# Nanobody design against a bacterial DUF1844 domain-containing protein

Target, a DUF1844 domain-containing protein: MPGGEPNPGEPPPPTFSSLILSLSTQALFTLGEIAESPDAEPQIDLLAGKQLIDLLGVLQEKTSGNLDAGESELMERILYDLRLRFVEIARRSTARPPEN

Starting nanobody, numbered sequentially along the chain: QVQLVESGGGLVQPGGSLRLSCAASRSGLIIDTMGWYRQAPGKERESVASHDILGSTNYADSVKGRFTISRDNAKNTVYLQMNSLKPEDTAVYYCTTRLSPFVPPSWGQGTQVTVSS

This is the structural model for those sequences.
Amino acid sequence: MPGGEPNPGEPPPPTFSSLILSLSTQALFTLGEIAESPDAEPQIDLLAGKQLIDLLGVLQEKTSGNLDAGESELMERILYDLRLRFVEIARRSTARPPEN
Amino acid sequence: QVQLVESGGGLVQPGGSLRLSCAASRSGLIIDTMGWYRQAPGKERESVASHDILGSTNYADSVKGRFTISRDNAKNTVYLQMNSLKPEDTAVYYCTTRLSPFVPPSWGQGTQVTVSS
Repeated sequence: MPGGEPNPGEPPPPTFSSLILSLSTQALFTLGEIAESPDAEPQIDLLAGKQLIDLLGVLQEKTSGNLDAGESELMERILYDLRLRFVEIARRSTARPPEN
Repeated sequence: QVQLVESGGGLVQPGGSLRLSCAASRSGLIIDTMGWYRQAPGKERESVASHDILGSTNYADSVKGRFTISRDNAKNTVYLQMNSLKPEDTAVYYCTTRLSPFVPPSWGQGTQVTVSS
């Protein structure tokens, strides 16, 4: 389906929020919370997922004191959400043996 | 891919109002952009309104001043208040979401809005 309402060749300027939302989305893919495409089987990679979450933590530390209120709130929400999801997924992985 | 459920469509007289709702199936998910597109019979799908997680909104020129988009981030629900409806607003209205700016949108199945006497 073509995008009939183009922002004609000028992409939106990147923001700090776009960066952390993109990393958060990648973490969700890596943790199997969403599929990368409609036909893809969700795959869980706990190590890679933790690395992405830790990277967001590094960004929070490096930007401390330099975020506006909206950015700071979004960063906190993203990290809280991803960390909670990680714990739940890790718990399921240890409580439910794989069927191989 | 986030599942979306639209509601609120229907038949209304010119000058009337409708309010559309769209809920993402996962209320705890952080979604960057939620919005509405519409497609009238024989026409291409067009953007109507959008609302990002930081509160920025955009509207098609044809609906400015008549339509208002709002969202409830806690419920991952977006609303479209449509006032002063005209026959040319008749279309199937589709809810859309993007988890982040570079991810393809998810789409609802659409809700019919018909404006006629």

All structures and binding outcomes here are computed predictions, not experimental measurements.

## Trial 1

Mutating the nanobody's leucine 29 to tyrosine (CDR1), leucine 54 to glutamate (CDR2) and leucine 99 to tyrosine (CDR3) is predicted to be severely damaging. The original leucines rest against target Leu28, Gly70 and Thr25, respectively. The variant cannot be placed reliably, so added bulk and added charge both remain possible causes.

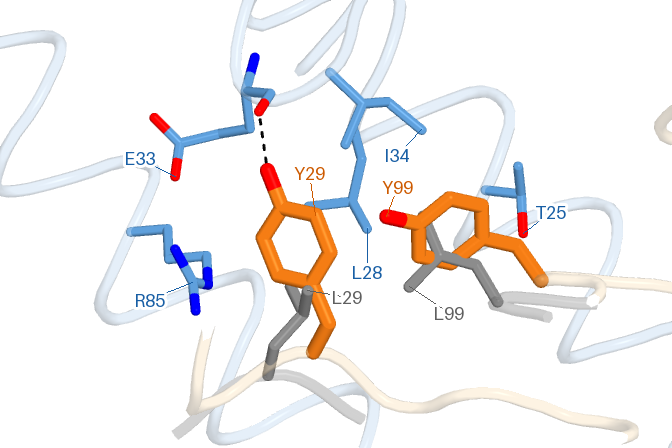
Leucines 29 and 99 to tyrosine near target Thr25, Leu28 and Ile34, with old side chains gray, new ones orange and target residues blue. Each close-up shows one of several predicted models, with close polar atoms joined by dashes; the description keeps to bonds found in a majority of the models.

## Trial 2

Changing aspartate 32 to glutamate in CDR1 and leucine 54 to glycine ranks worse. Asp32 lies against target Leu21 and Leu54 against target Gly70, but the variant has no dependable pose. Glycine removes a hydrophobic side chain entirely, a plausible cost that this pair does not isolate.

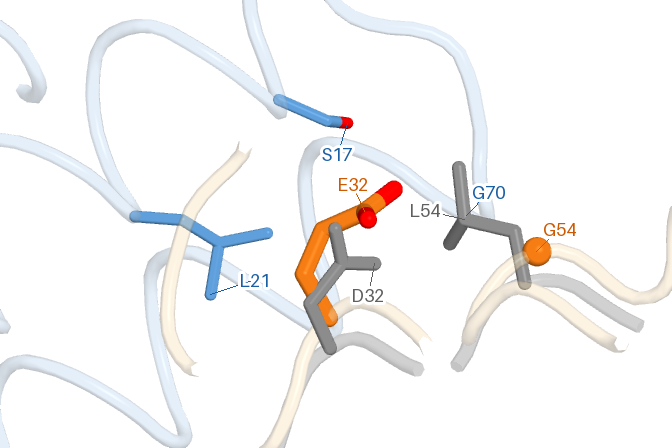
Aspartate 32 to glutamate and leucine 54 to glycine, with target Ser17, Leu21 and Gly70.

## Trial 3

Proline 101 to leucine, in CDR3, is predicted to improve binding and gives the new working design. Proline contacts target Ser18, whereas leucine only grazes target Pro14 and Ser22. Elsewhere, Ile30 gains target Leu21, Leu54 gains target Ser17, and Ser100 hydrogen-bonds to target Thr25, which Val103 leaves. The benefit may come from the loops reseating.

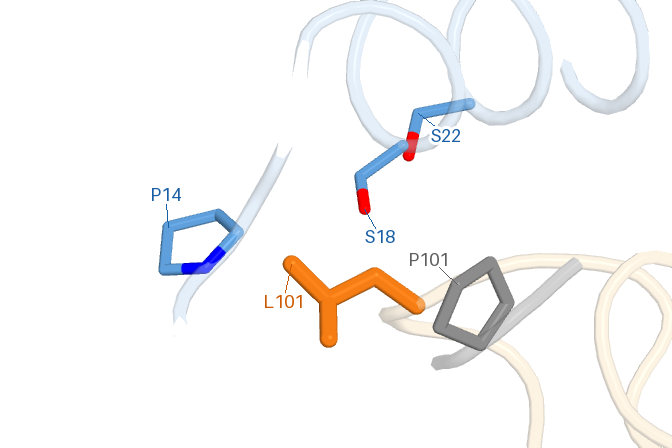
Proline 101 to leucine, with target Pro14, Ser18 and Ser22.

## Trial 4

Glycine 28 to tryptophan (CDR1), with aspartate 52 to glutamine and isoleucine 53 to valine (CDR2), is expected to help, and all three are carried forward. Where glycine hardly reaches the target, tryptophan lies against target Leu28 and Arg85, suitable partners for a broad aromatic ring. Gln52 newly brushes target Pro12, and position 53 trades target Leu74 for Leu21. The pose shifts, ending Ser100's hydrogen bond but separating Arg26 from the like-charged target Arg85. No single mutation can take the credit.

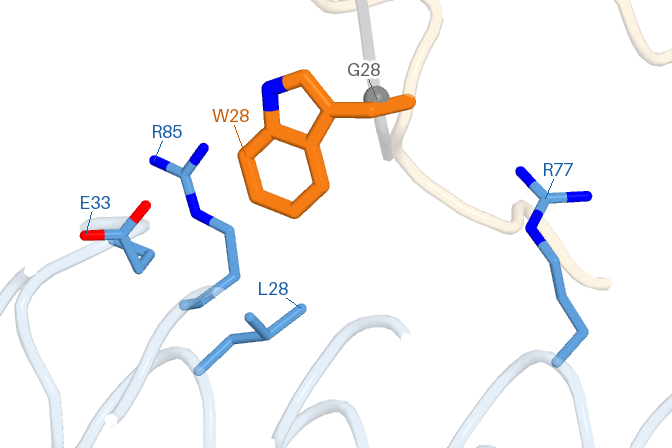
Glycine 28 to tryptophan, with target Leu28 and Arg85.

## Trial 5

The combination of aspartate 32 to isoleucine, leucine 54 to phenylalanine and leucine 101 to isoleucine ranks far worse. In the working design, Asp32 meets target Leu21, Leu101 makes only light contacts, and Leu54 nestles among target Ser17, Gly70, Glu71 and Leu74. A rigid ring may fit that site poorly, though no trustworthy pose emerges to show it.

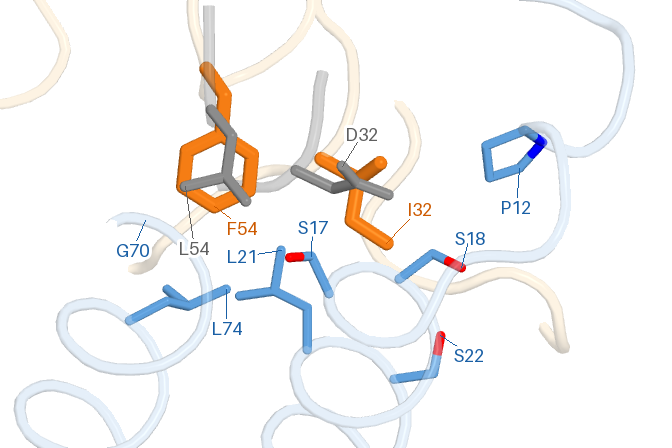
Leucine 54 to phenylalanine and aspartate 32 to isoleucine, with target Ser18, Leu21, Gly70 and Leu74.

## Trial 6

Leucine 54 to histidine plus serine 100 to asparagine (CDR3) is expected to hurt badly. The small Ser100 sits against target Leu21 and Ser22, where asparagine may lack room, while histidine brings a polar ring to Leu54's site. The variant's placement is too uncertain to tell which matters.

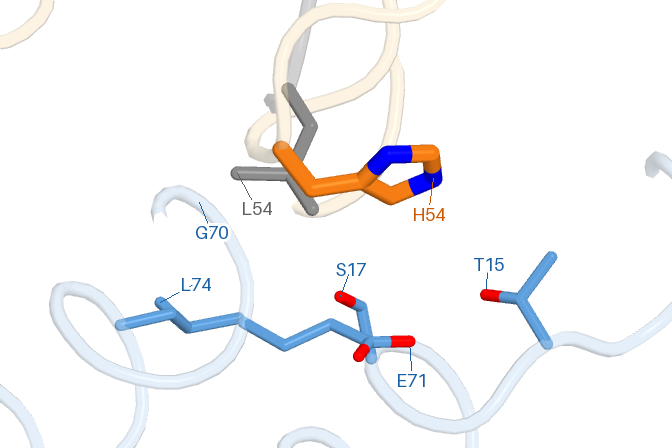
Leucine 54 to histidine, with target Ser17, Gly70, Glu71 and Leu74.

## Trial 7

Tryptophan 28 to leucine, isoleucine 30 to valine (CDR1) and leucine 101 to tyrosine together are far inferior by the score. Position 28 gains a backbone hydrogen bond to target Arg85 but loses target Leu28. Val30 keeps isoleucine's partners and adds target Ile78, while Tyr101 settles against target Pro11, Pro14 and Ser18. The pose shifts, and Leu54 loses target Ser17. The new contacts may not compensate for losing tryptophan's ring.

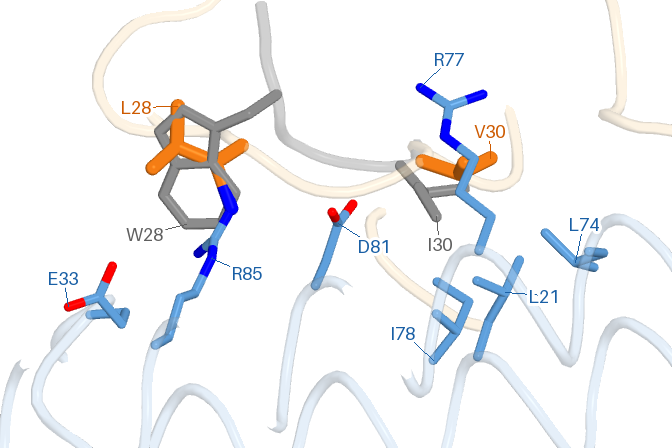
Isoleucine 30 to valine and tryptophan 28 to leucine, with target Leu21, Ile78 and Arg85.

## Trial 8

On its own, arginine 98 to glutamate in CDR3 is predicted to impair binding sharply. Arg98 has no stable target contact and the variant has no reliable pose, so contacts do not explain this. Reversing the charge might disturb the loop or repel the acidic target.

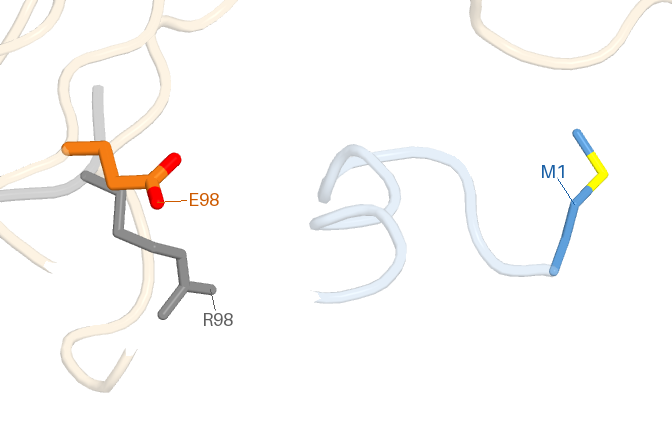
Arginine 98 to glutamate, with target Met1.

## Trial 9

Pairing isoleucine 30 to threonine with serine 100 to alanine ranks worse. Thr30 keeps target Leu21 and gains Ile78 but gives up Leu74 and Arg77. Position 100 moves from target Leu21 and Ser22 to Thr25. New nanobody contacts with target Pro6 and Pro12 apparently do not offset the weaker hold on the helices.

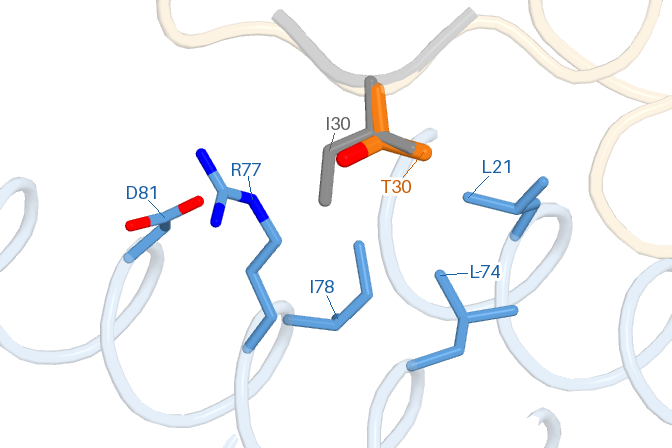
Isoleucine 30 to threonine, with target Leu21, Leu74, Arg77 and Ile78.

## Trial 10

Isoleucine 30 to tryptophan with leucine 54 to arginine is predicted to be highly damaging. Both original side chains touch target Leu74, and no credible pose is found once they are replaced. The larger substitutes may crowd this shared patch.

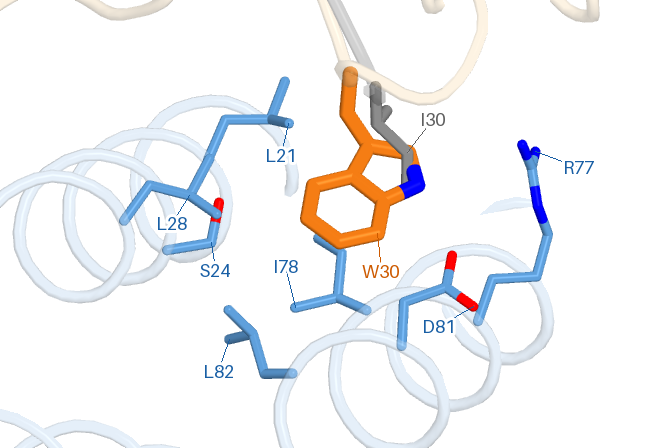
Isoleucine 30 to tryptophan, with target Leu21, Arg77 and Ile78.

## Trial 11

Leucine 29 to lysine alone ranks far worse. Leu29 only skims target Leu28 and Ile34, yet the lysine variant cannot be positioned with confidence. A charge may be unwelcome beside these hydrophobic residues, or leucine may support CDR1's shape.

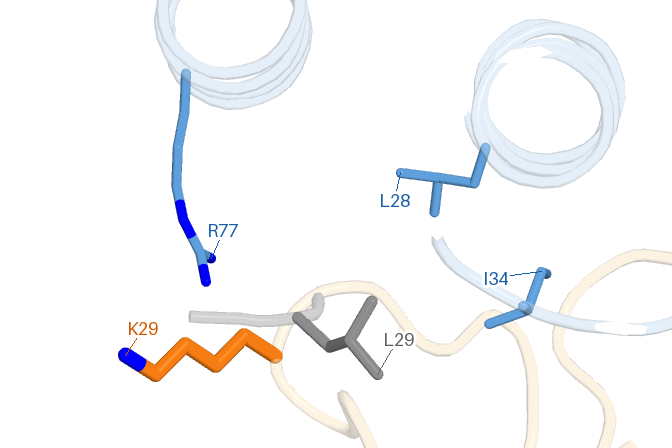
Leucine 29 to lysine, with target Leu28, Ile34 and Arg77.

## Trial 12

Isoleucine 30 to valine, with phenylalanine 102 to methionine and valine 103 to alanine in CDR3, is expected to hurt. Val30 retains isoleucine's partners, and Met102 brushes target Ser22 as phenylalanine does. Ala103, however, loses target Phe29, and Leu54 loses target Ser17. These losses may outweigh the contacts gained with target Pro12 and Ile34.

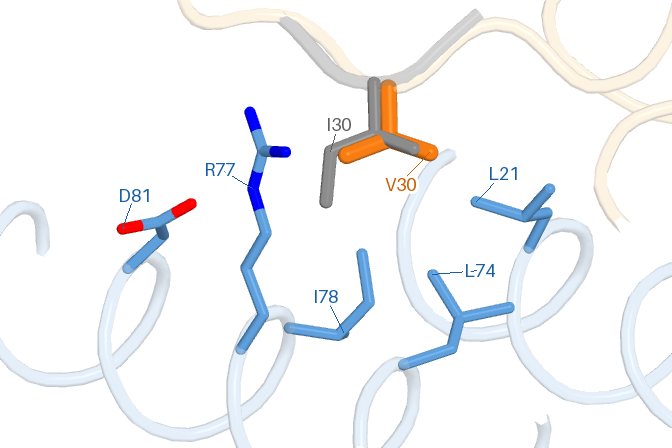
Isoleucine 30 to valine, with target Leu21, Leu74 and Arg77.

## Trial 13

With valine 53 to serine and serine 100 to histidine, the design is much inferior by the score. Both original residues adjoin target Leu21. Serine offers it less hydrophobic surface and histidine may crowd it, although the variant yields no convincing pose.

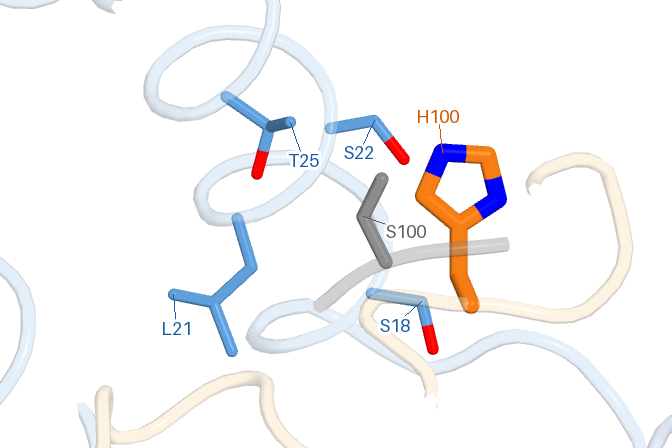
Serine 100 to histidine, laid onto the earlier design's pose, with target Leu21, Ser22 and Thr25.

## Trial 14

Leucine 54 to threonine is predicted to impair binding. The shorter, more polar side chain loses target Gly70 and Glu71 and only grazes Ser17 and Leu74. This single mutation suggests that leucine's reach and shape matter, consistent with the earlier combinations that replace it.

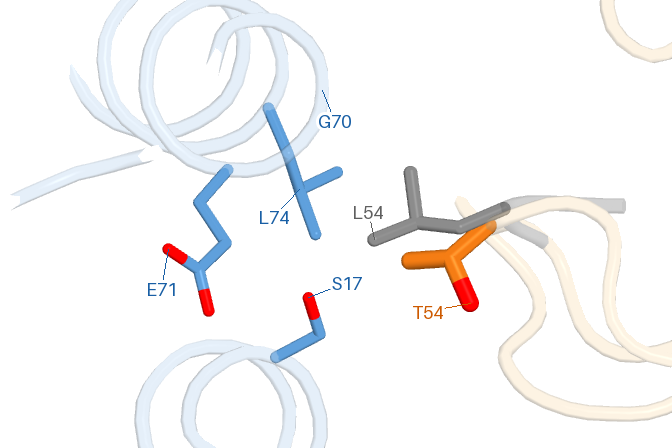
Leucine 54 to threonine, with target Ser17, Gly70, Glu71 and Leu74.

## Trial 15

Isoleucine 30 to asparagine ranks worse. Asn30 hydrogen-bonds to target Arg77 and Asp81 and touches Ile78, but leaves Leu21 and Leu74. Gln52 gains a hydrogen bond to target Ser18, while Leu54 and Ser100 lose some packing. Polar bonds, which compete with water, seem a poor exchange for hydrophobic contact here.

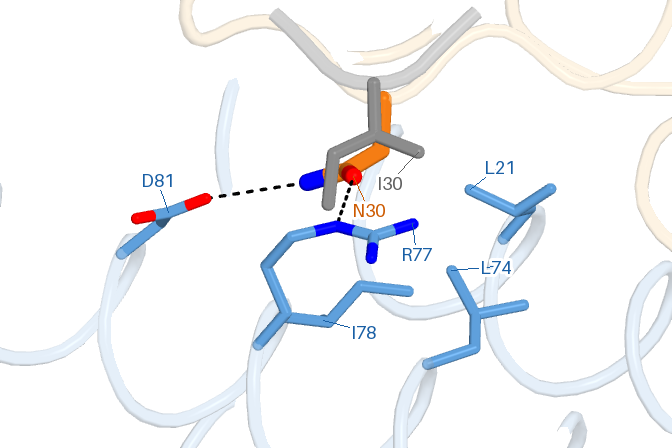
Isoleucine 30 to asparagine, with target Leu21, Leu74, Arg77 and Asp81.

## Trial 16

Arginine 26 to serine (CDR1) with leucine 99 to isoleucine is predicted to be tolerated, ranking about level, and the working design stays unchanged. Ser26 drops arginine's hydrogen bond to the backbone of target Glu33, while Ile99 preserves contact with target Thr25. Ser100 trades target Ser22 for a hydrogen bond to Thr25. Arginine's bond appears dispensable.

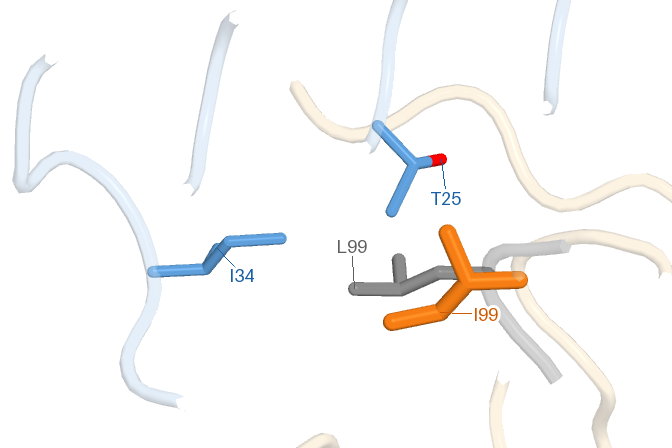
Leucine 99 to isoleucine, with target Thr25 and Ile34.

## Trial 17

Arginine 26 to tyrosine with aspartate 32 to glutamate is predicted to be advantageous, and both enter the working design. Tyr26 exchanges the bond to target Glu33 for packing against Ile34. The longer Glu32 keeps target Leu21 and hydrogen-bonds to Ser18. Gln1, Gln52 and Leu101 gain contacts with target loops, though Leu54 loses target Ser17. Neither mutation is isolated, but Trial 2's setback may reflect Gly54 or the earlier background more than Glu32.

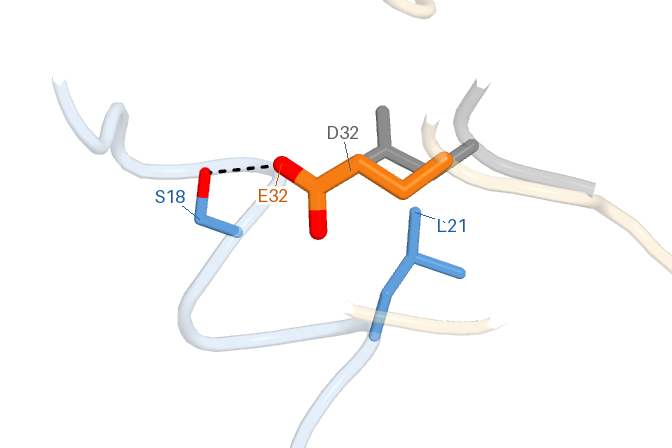
Aspartate 32 to glutamate, with target Ser18 and Leu21.

## Trial 18

Tyrosine 59 to tryptophan, in CDR2, ranks about the same and is not kept. Neither ring makes lasting contact with the target, which probably explains the indifference. Contacts gained elsewhere, by Val53 with target Leu21 and Leu99's backbone with target Thr25, bring no clear benefit.

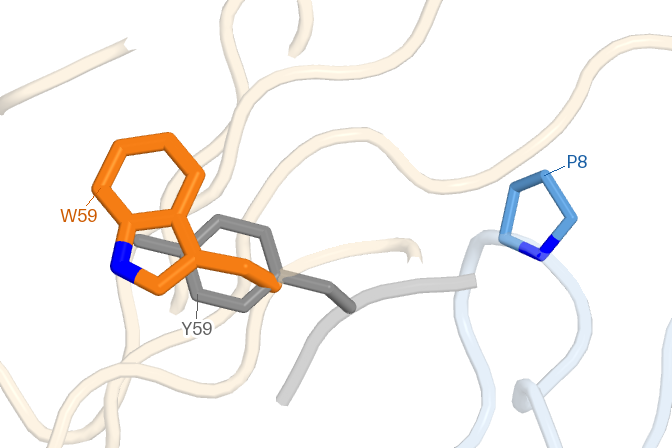
Tyrosine 59 to tryptophan, with target Pro8.

## Trial 19

Threonine 33 to proline (CDR1), leucine 99 to glutamine and valine 103 to arginine are together expected to hurt greatly. Thr33 only brushes target Pro12, but Leu99 covers target Thr25, Phe29 and Ile34, and Val103 also meets Phe29. No reliable pose remains. Polar side chains may suit this greasy patch poorly, and proline could distort CDR1.

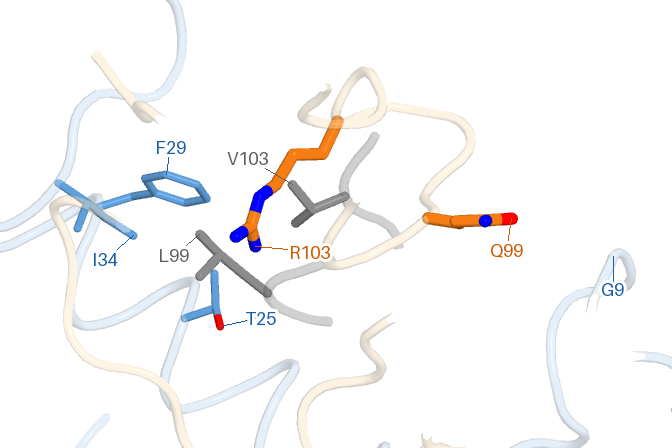
Leucine 99 to glutamine and valine 103 to arginine, laid onto the earlier design's pose, with target Thr25, Phe29 and Ile34.

## Final design

The best design comes from Trial 17 and carries Tyr26, Trp28, Glu32, Gln52, Val53 and Leu101. It ranks far better than the start, with a moderately confident predicted interface.

Final sequence: QVQLVESGGGLVQPGGSLRLSCAASYSWLIIETMGWYRQAPGKERESVASHQVLGSTNYADSVKGRFTISRDNAKNTVYLQMNSLKPEDTAVYYCTTRLSLFVPPSWGQGTQVTVSS

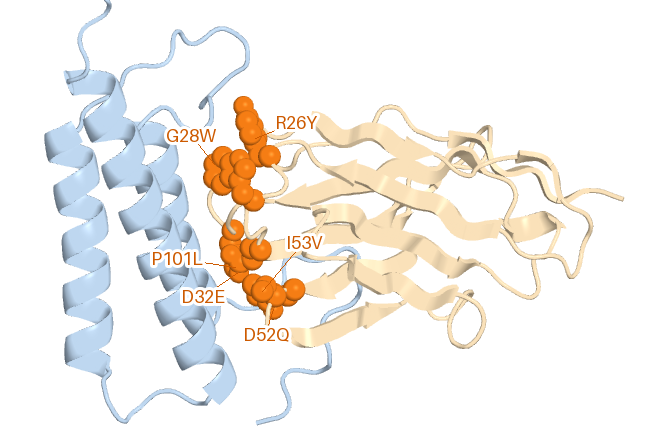
The final complex, with the target pale blue, the nanobody pale orange and side chains that differ from the start as orange spheres.

## What the target wants

The predictions favor medium-sized aliphatic side chains against the target's helices: Ile30 on target Leu21, Leu74, Arg77 and Ile78, and Leu54 on target Gly70, Glu71 and Leu74. Leucine or isoleucine suits position 99, which joins Val103 around target Phe29. Position 100 appears to prefer small serine beside target Leu21 and Ser22, and Leu101 lies along target Pro12, Pro14 and Ser18.

In CDR1, the favored combinations place aromatic Trp28 against target Leu28 and Arg85, Tyr26 and Leu29 against target Ile34, and Glu32 within hydrogen-bonding reach of target Ser18. Gln52 in CDR2 adds a hydrogen bond to the backbone of target Pro13.

The predictions argue against polar replacements at 30 and 54, lysine at 29 and glutamate at 98. Bulky residues at 30, 54 and 100 and polar ones at 99 and 103 also look unfavorable, though that evidence comes only from combined mutations.